Engineer: The target is a bacterial glutaminyl-tRNA synthetase, possibly a single domain of it.

Target sequence: MRVVEASCGQCRLGLPGKDCDLAVRFDGRAYFVDGTSIDAHGDAHAKNGFCNAIRRAEVRGQVVGQRFVATHFRLLPDSTAAGH

Starting nanobody, numbered sequentially like the target: QVQLVESGGGLVQAGGSLRLSCAASGFTFPISYMAWYRQAPGKEREWVAAIDTDRGRTRYADSVKGRFTISRDNAKNTVYLQMNSLKPEDTAVYYCNVITIVSGDDLANYWGQGTQVTVSA

Co-folded model of the target and the binder:
């Protein structure tokens, strides 16, 4: 189990494509996540959503075929103070 | 108790088509994600296609985009991979991957035993 960066892979983490898919970044590499989706963890378009922010998540899983196959994914509370 | 049964593999000439099926049974938790991976001899297992259950979104590896179509029959808990315009480099064992939500943060990951696809020149 480890804490990693989580965000939109294409929008924020440097992964290829035009969509907005959940990804994690650790050890300088980003991987799209299987098993859960960007919409399962709140509104992606909110101020602290995955389209607009890099969040942190507690995860467990394996990298298989350059994807992170998750067995645990918990989005951690946003440590960045909201604009208010 | 949990079973994933792949079927539909076989030998086919280049340019031909196959349809793979993965029937999922024995699951007591909601399935959130279904995907196909493949592994050719001497290579790492690679992701091919996936379908999410929350929107029905499909995604494809660049190497198969436009040739393969993933689909799902929710009533049967079955995922399909329609493979058209097959090439010799598509030769591999194809594995079904299913992920369930056990609780809010915990996921269970299941793999089938694989079905062989062989594409001859």
């Amino acid at each position: 189990m480890r804490v990693v960066e989580a965000s939109c892979g294409q929008c924020r983490l440097g992964l290829p494509g035009k969509d907005c898919d959940l990804a994690v970044r650790f050890d300088g590499r980003a991987y799209f996540v299987d098993g859960t989706s960007i919409d399962a963890h709140g509104d992606a378009h909110a101020k602290n959503g995955f389209c607009n922010a890099i969040r942190r998540a507690e995860v467990r899983g394996q990298v298989v075929g350059q994807r992170f196959v998750a067995t645990h994914f918990r989005l951690l509370p946003d440590s960045t103070a909201a604009g208010h | 108790q949990v079973q994933l049964v792949e079927s539909g593999g076989g030998l086919v000439q280049a340019g031909g088509s196959l349809r793979l099926s993965c029937a999922a049974s024995g699951f007591t938790f909601p399935i959130s994600y279904m995907a196909w991976y493949r592994q050719a001899p001497g290579k790492e297992r690679e992701w091919v296609a996936a379908i999410d259950t929350d929107r029905g979104r499909t995604r494809y590896a660049d190497s198969v985009k436009g040739r393969f179509t993933i689909s799902r029959d929710n009533a049967k808990n079955t995922v399909y991979l329609q493979m058209n315009s097959l090439k010799p480099e598509d030769t591999a064992v194809y594995y079904c991957n299913v992920i369930t939500i056990v609780s809010g943060d915990d996921l269970a990951n299941y793999w089938g035993q694989g079905t062989q696809v062989t594409v001859s020149a």

Analyst: All structures and binding effects here are model predictions, so experiments might show something different.

Engineer: After the binder mutation S32N in CDR1, does predicted binding go down?

Analyst: No, it stays about level. Serine and asparagine both hydrogen-bond to the backbone of target G35, so either small polar side chain seems to serve. The starting design remains the reference.

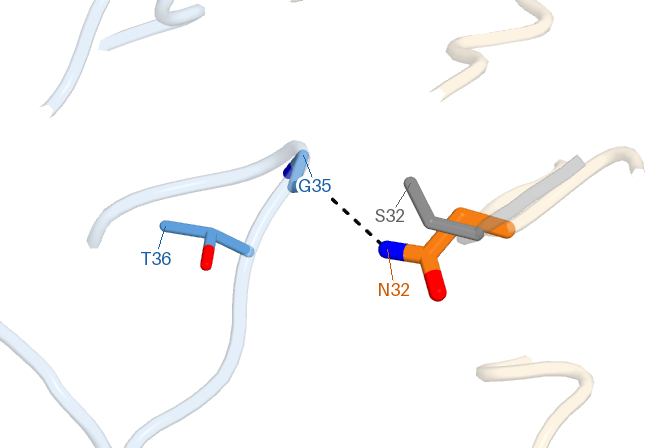
S32N near target G35 and T36, with the old side chain gray, the new one orange and target residues blue. Each close-up shows one of several predicted models, with close polar atoms joined by dashes; a bond that most other predictions lack is treated as absent in the text.

Engineer: Sort D105S, in CDR3, into one of three bins: stronger binder, weaker binder or no change.

Analyst: Essentially no predicted change, so the reference stays. Serine keeps the backbone pairing with target F73 and the contact with R74, trading packing against F73 for a hydrogen bond to its backbone. Aspartate's charge appears dispensable.

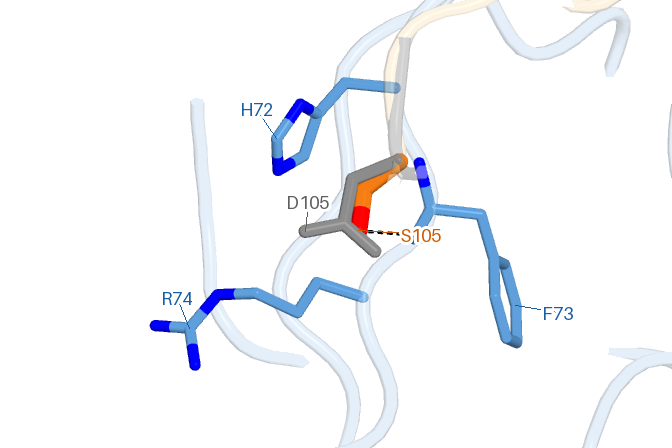
D105S beside target H72, F73 and R74.

Engineer: Do D105M and L107I together make the nanobody bind better?

Analyst: No, predicted binding is far worse. The original residues pair their backbones with target F73 and T71, but the variant cannot be placed reliably. Isoleucine's branching near the backbone might disturb that pairing, though either mutation could be responsible.

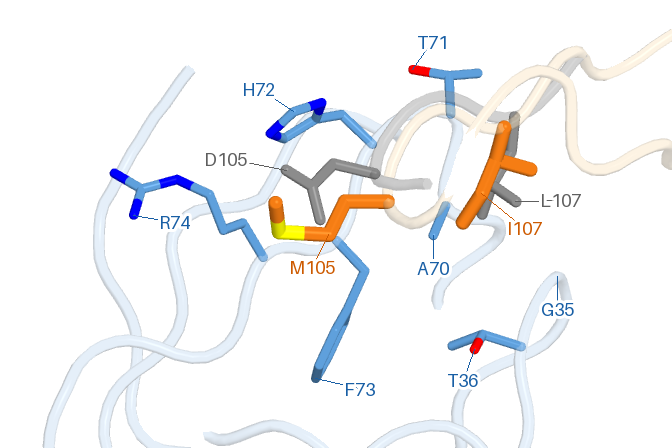
L107I and D105M with target G35, T36 and A70 through R74.

Engineer: With N109P in CDR3, does binding drop?

Analyst: No, it is predicted to rise. Asparagine only grazes target V69 and T71, whereas proline rests against both. Its compact nonpolar ring probably suits that surface and may stiffen the loop. Binder R59 loses its salt bridge to target D21, yet this design becomes the reference.

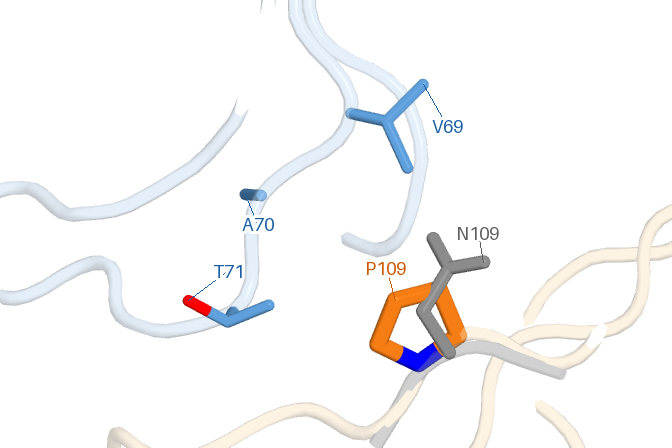
N109P beside target V69, A70 and T71.

Engineer: Which bin for Y33F with L107F: stronger, weaker or unchanged?

Analyst: Stronger in the prediction, and both carry forward. Binder F33 still touches target D34 but gives up tyrosine's hydrogen bond to it and the G35 contact. F107 retains leucine's contacts and reaches target H72 and F73 too, while binder R59 regains its bridge to D21. The broader ring may help, but the two mutations aren't separated.

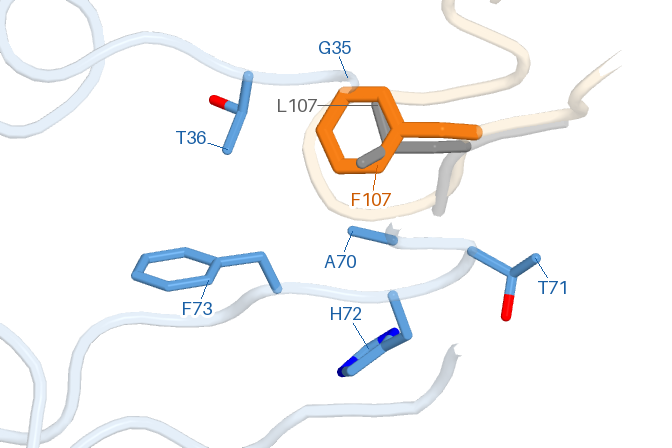
L107F among target G35, T36 and A70 through F73.

Engineer: Does N97E improve binding?

Analyst: Yes, modelled binding goes up, and E97 joins the reference. Asparagine has no stable contact, while the longer glutamate lies against target D34. Binder F33 recovers its contact with target G35, though F107 loses A70 and H72. Neighbouring negative charges should repel, so the contacts don't fully explain the gain.

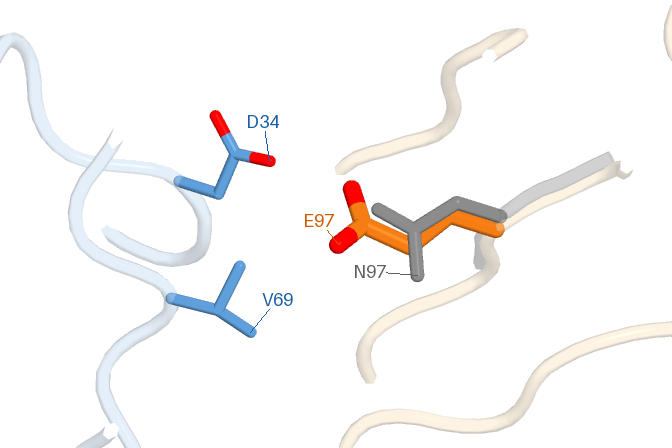
N97E near target D34 and V69.

Engineer: After S32Y and D105R, does binding go down?

Analyst: Yes, it is predicted to fall. Tyrosine leans on target G35 and T36 but lacks serine's hydrogen bond. Arginine keeps the backbone pairing with target F73 while bringing a positive charge close to R74. Either could cost something, and neither is kept.

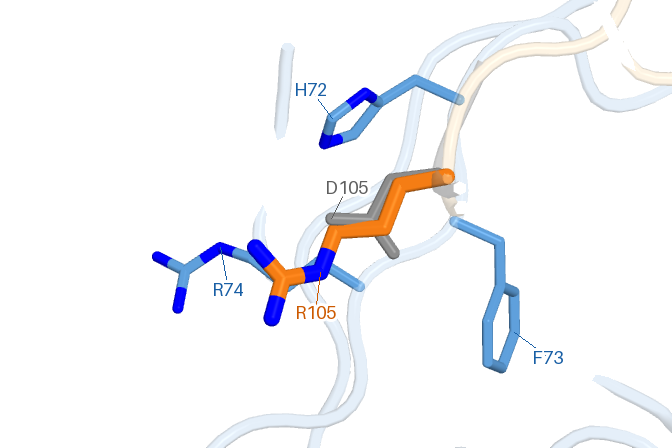
D105R beside target H72, F73 and R74.

Engineer: Where does F107H go: stronger, weaker or no change?

Analyst: Weaker, by prediction. Histidine stays against target T71 and keeps the backbone bond there, but loses phenylalanine's contacts with G35 and T36. A smaller, more polar ring seems to cover this patch less well.

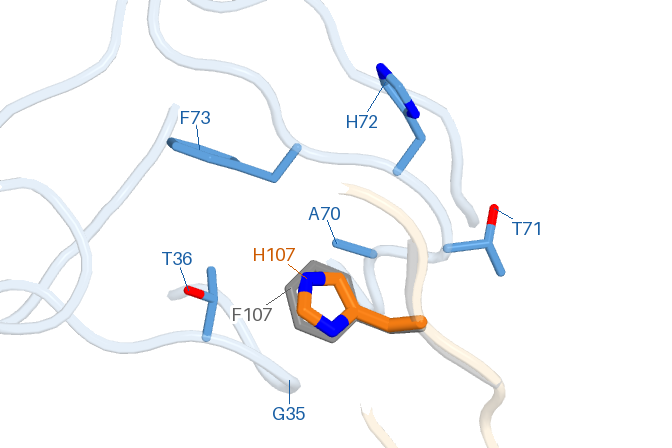
F107H among target G35, T36 and A70 through F73.

Engineer: Does P109W give a better binder?

Analyst: No, it is expected to bind far worse. Proline sits against target V69 and T71, while the tryptophan variant has no dependable binding arrangement. The large ring may not fit, or the loop may need proline's rigidity.

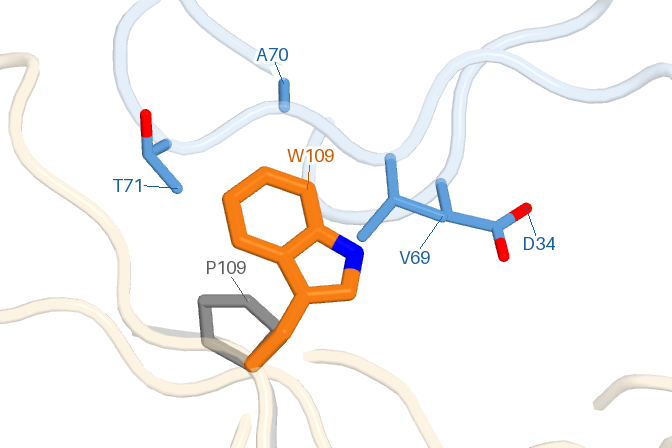
P109W laid onto the earlier design's pose, with target D34, V69, A70 and T71.

Engineer: Do I99R and D105Y lower binding?

Analyst: Yes, predicted binding drops sharply, and the complex becomes too uncertain to read. In the reference, binder I99 covers target D34 and G35, and D105 lies along F73 and R74. Burying a long, charged arginine could be costly, but the tyrosine may contribute too.

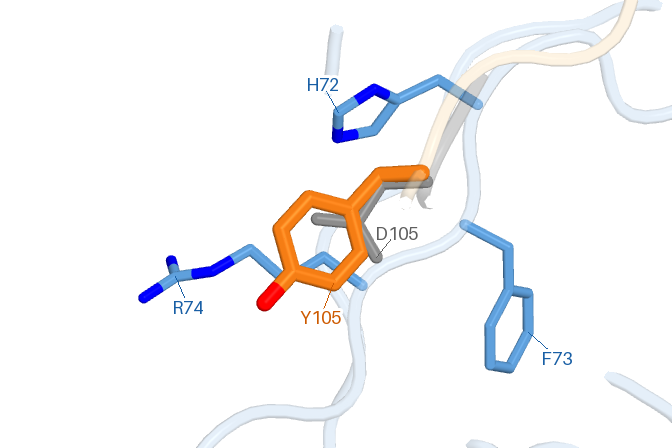
D105Y with target H72, F73 and R74.

Engineer: Stronger, weaker or unchanged for D52H with D105H?

Analyst: Stronger, as modelled, giving a new reference. In CDR2, H52 touches target S37, where aspartate makes no lasting contact. H105 keeps aspartate's contacts with target F73 and R74 and adds hydrogen bonds involving H72 and the F73 backbone. Removing negative charge may also suit this aspartate-rich site, though neither mutation can take sole credit.

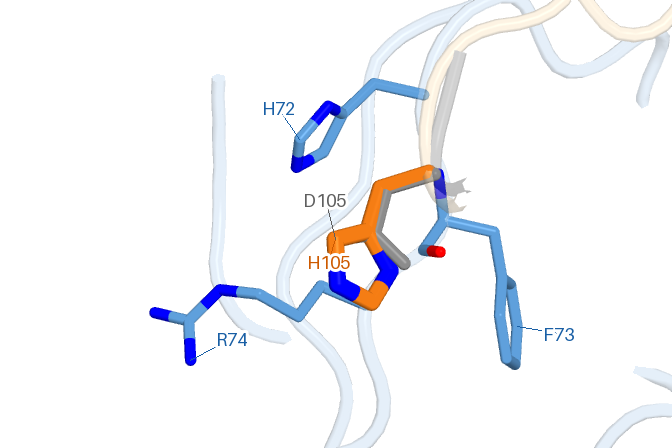
D105H beside target H72, F73 and R74.

Engineer: Does the binder improve with F33T and D106N?

Analyst: No, its predicted binding is far worse. Threonine only brushes target G35, where phenylalanine covers both D34 and G35. Neutral N106 keeps the hydrogen bond to target H72 but loses the salt bridge to R60. Binder H52, R55 and E97 also lose packing, suggesting wider loosening.

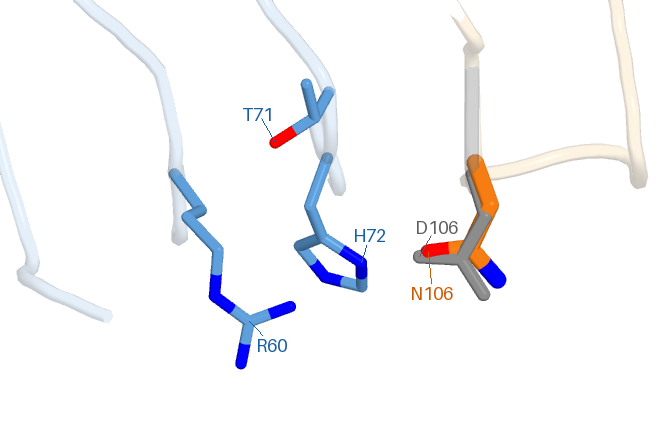
D106N near target R60, T71 and H72.

Engineer: After H105W and F107N, is binding lower?

Analyst: Yes, in the prediction. Both backbone pairings survive, but W105 swaps histidine's extra hydrogen bonds for packing against target F73. N107 loses target G35 and T36, echoing histidine at that position, although its share of the decline isn't isolated.

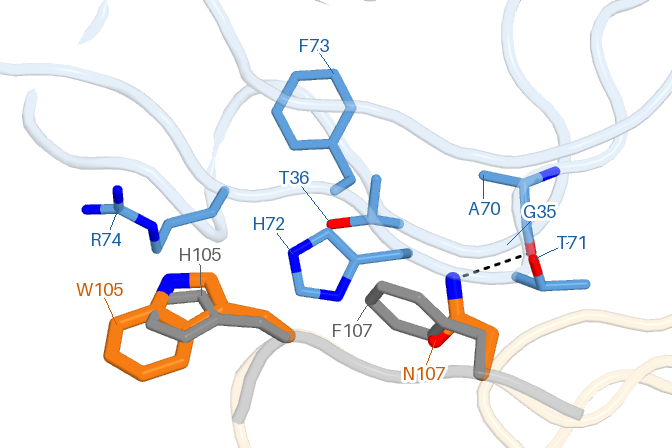
F107N and H105W with target G35, T36 and A70 through R74.

Engineer: Which of the three bins takes I99L with F107H?

Analyst: The weaker one, by prediction. L99 keeps isoleucine's contacts with target D34 and G35 and adds V69. H107 touches target T36 and retains the T71 backbone bond, but loses packing against G35 and T71. Since F107H alone is also unfavorable, leucine need not be at fault.

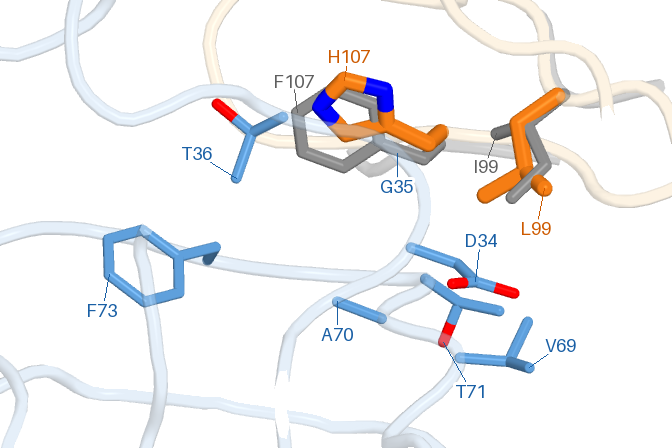
F107H and I99L with target D34 through T36, V69 through T71, and F73.

Engineer: Do S32A and F107L make it bind better?

Analyst: No, predicted binding stays about the same, and the reference stands. Alanine forfeits the hydrogen bond to target G35. Leucine keeps target G35 and T71, exchanging T36 for A70. This suggests that 107 needs nonpolar bulk more than an aromatic ring, and that serine's bond is not essential.

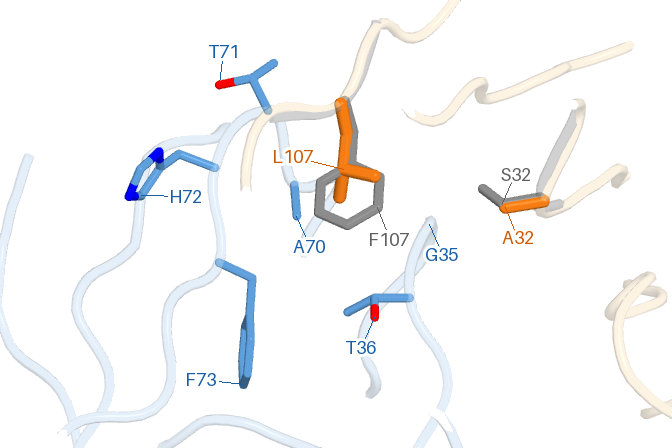
F107L and S32A with target G35, T36 and A70 through F73.

Engineer: With R59Y and H105T, does binding decline?

Analyst: Yes, steeply, according to the model. In CDR2, R59 forms salt bridges with target D19 and D21, which uncharged tyrosine abandons for a contact with V69. T105 keeps its backbone bond to target H72 but loses F73 and R74. Both loops lose attachments, so either mutation could matter.

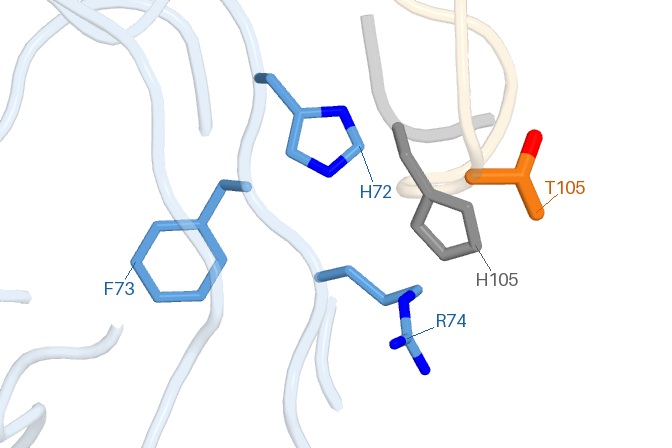
H105T beside target H72, F73 and R74.

Engineer: Sort F33Y with H105G: stronger, weaker or no change?

Analyst: Predicted weaker. Y33 keeps its packing and adds hydrogen bonds to target D34 and R67. G105 preserves its backbone bonds, but has no side chain to meet target R74 and may make the loop floppier. Added hydrogen bonds evidently don't guarantee a gain.

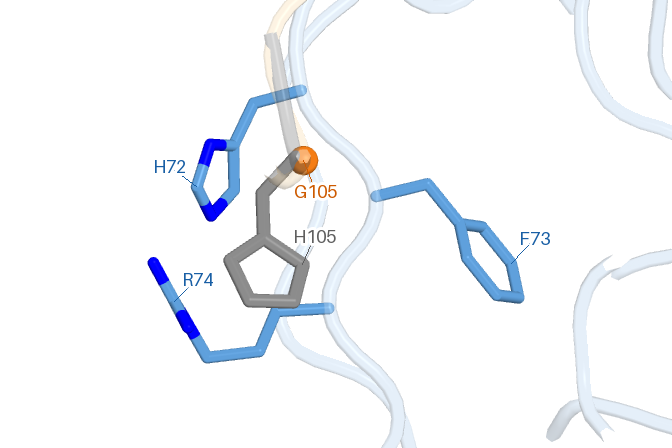
H105G beside target H72, F73 and R74.

Engineer: Is binding better with F33R and R55G?

Analyst: No, computed binding is far worse. R33 gains a salt bridge to target D34 and a hydrogen bond to the V33 backbone, but leaves G35 and approaches positively charged R67. G55 loses arginine's packing and salt bridge with target D39. Repulsion, the lost bridge or both may outweigh the new bonds.

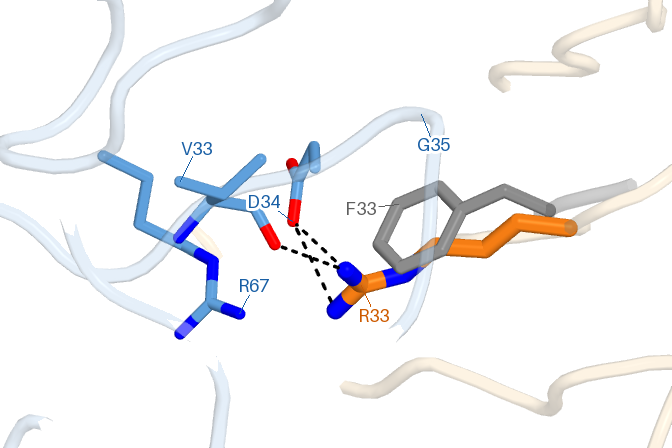
F33R near target V33, D34, G35 and R67.

Engineer: After F107T, does binding go down?

Analyst: Yes, it is predicted to weaken. Threonine keeps the backbone pairing with target T71 and adds a hydrogen bond to the A70 backbone, but loses phenylalanine's packing against G35, T36 and T71. Once more, a smaller polar residue seems a poor substitute.

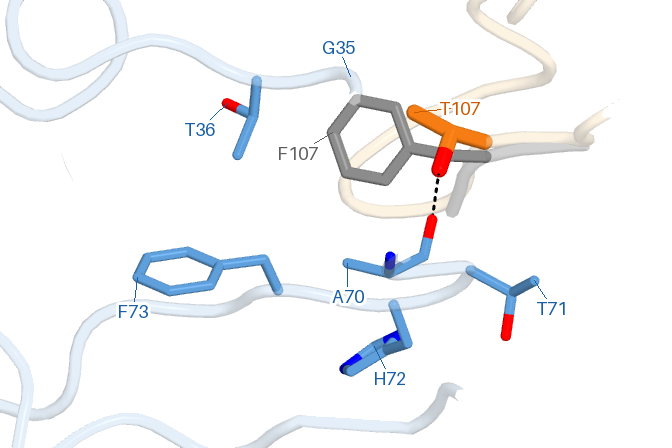
F107T among target G35, T36 and A70 through F73.

Engineer: Which design is best overall?

Analyst: The reference carrying Y33F, D52H, N97E, D105H, L107F and N109P. It has a confidently modelled interface and is predicted to bind far better than the start.

Its sequence is: QVQLVESGGGLVQAGGSLRLSCAASGFTFPISFMAWYRQAPGKEREWVAAIHTDRGRTRYADSVKGRFTISRDNAKNTVYLQMNSLKPEDTAVYYCEVITIVSGHDFAPYWGQGTQVTVSA

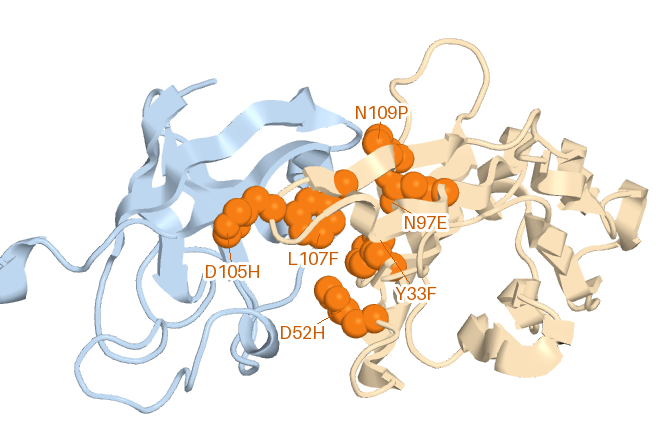
The whole final complex, with the target pale blue, the binder pale orange and side chains that differ from the start as orange spheres.

Engineer: What does this target want from a binder?

Analyst: The predictions favor a CDR3 that pairs with the target's strand, binder 105 with F73 and 107 with T71. They prefer a large nonpolar side chain at 107, phenylalanine or leucine, and proline at 109 against target V69 and T71. Histidines at 52 and 105 help as a pair, and E97 helps for unclear reasons.

The best design also covers target D34 and G35 with nonpolar F33 and I99. Its CDR2 arginines 55, 57 and 59 meet target D39, D19 and D21, and its D106 meets target R60. Framework Y37, W47 and W111 contact the target too, but are never varied.

The clearest things to avoid are polar replacements at 107 and tryptophan at 109. Removing salt bridges, or placing arginine beside target R67 or R74, also looks unfavorable, though that evidence comes only from paired mutations.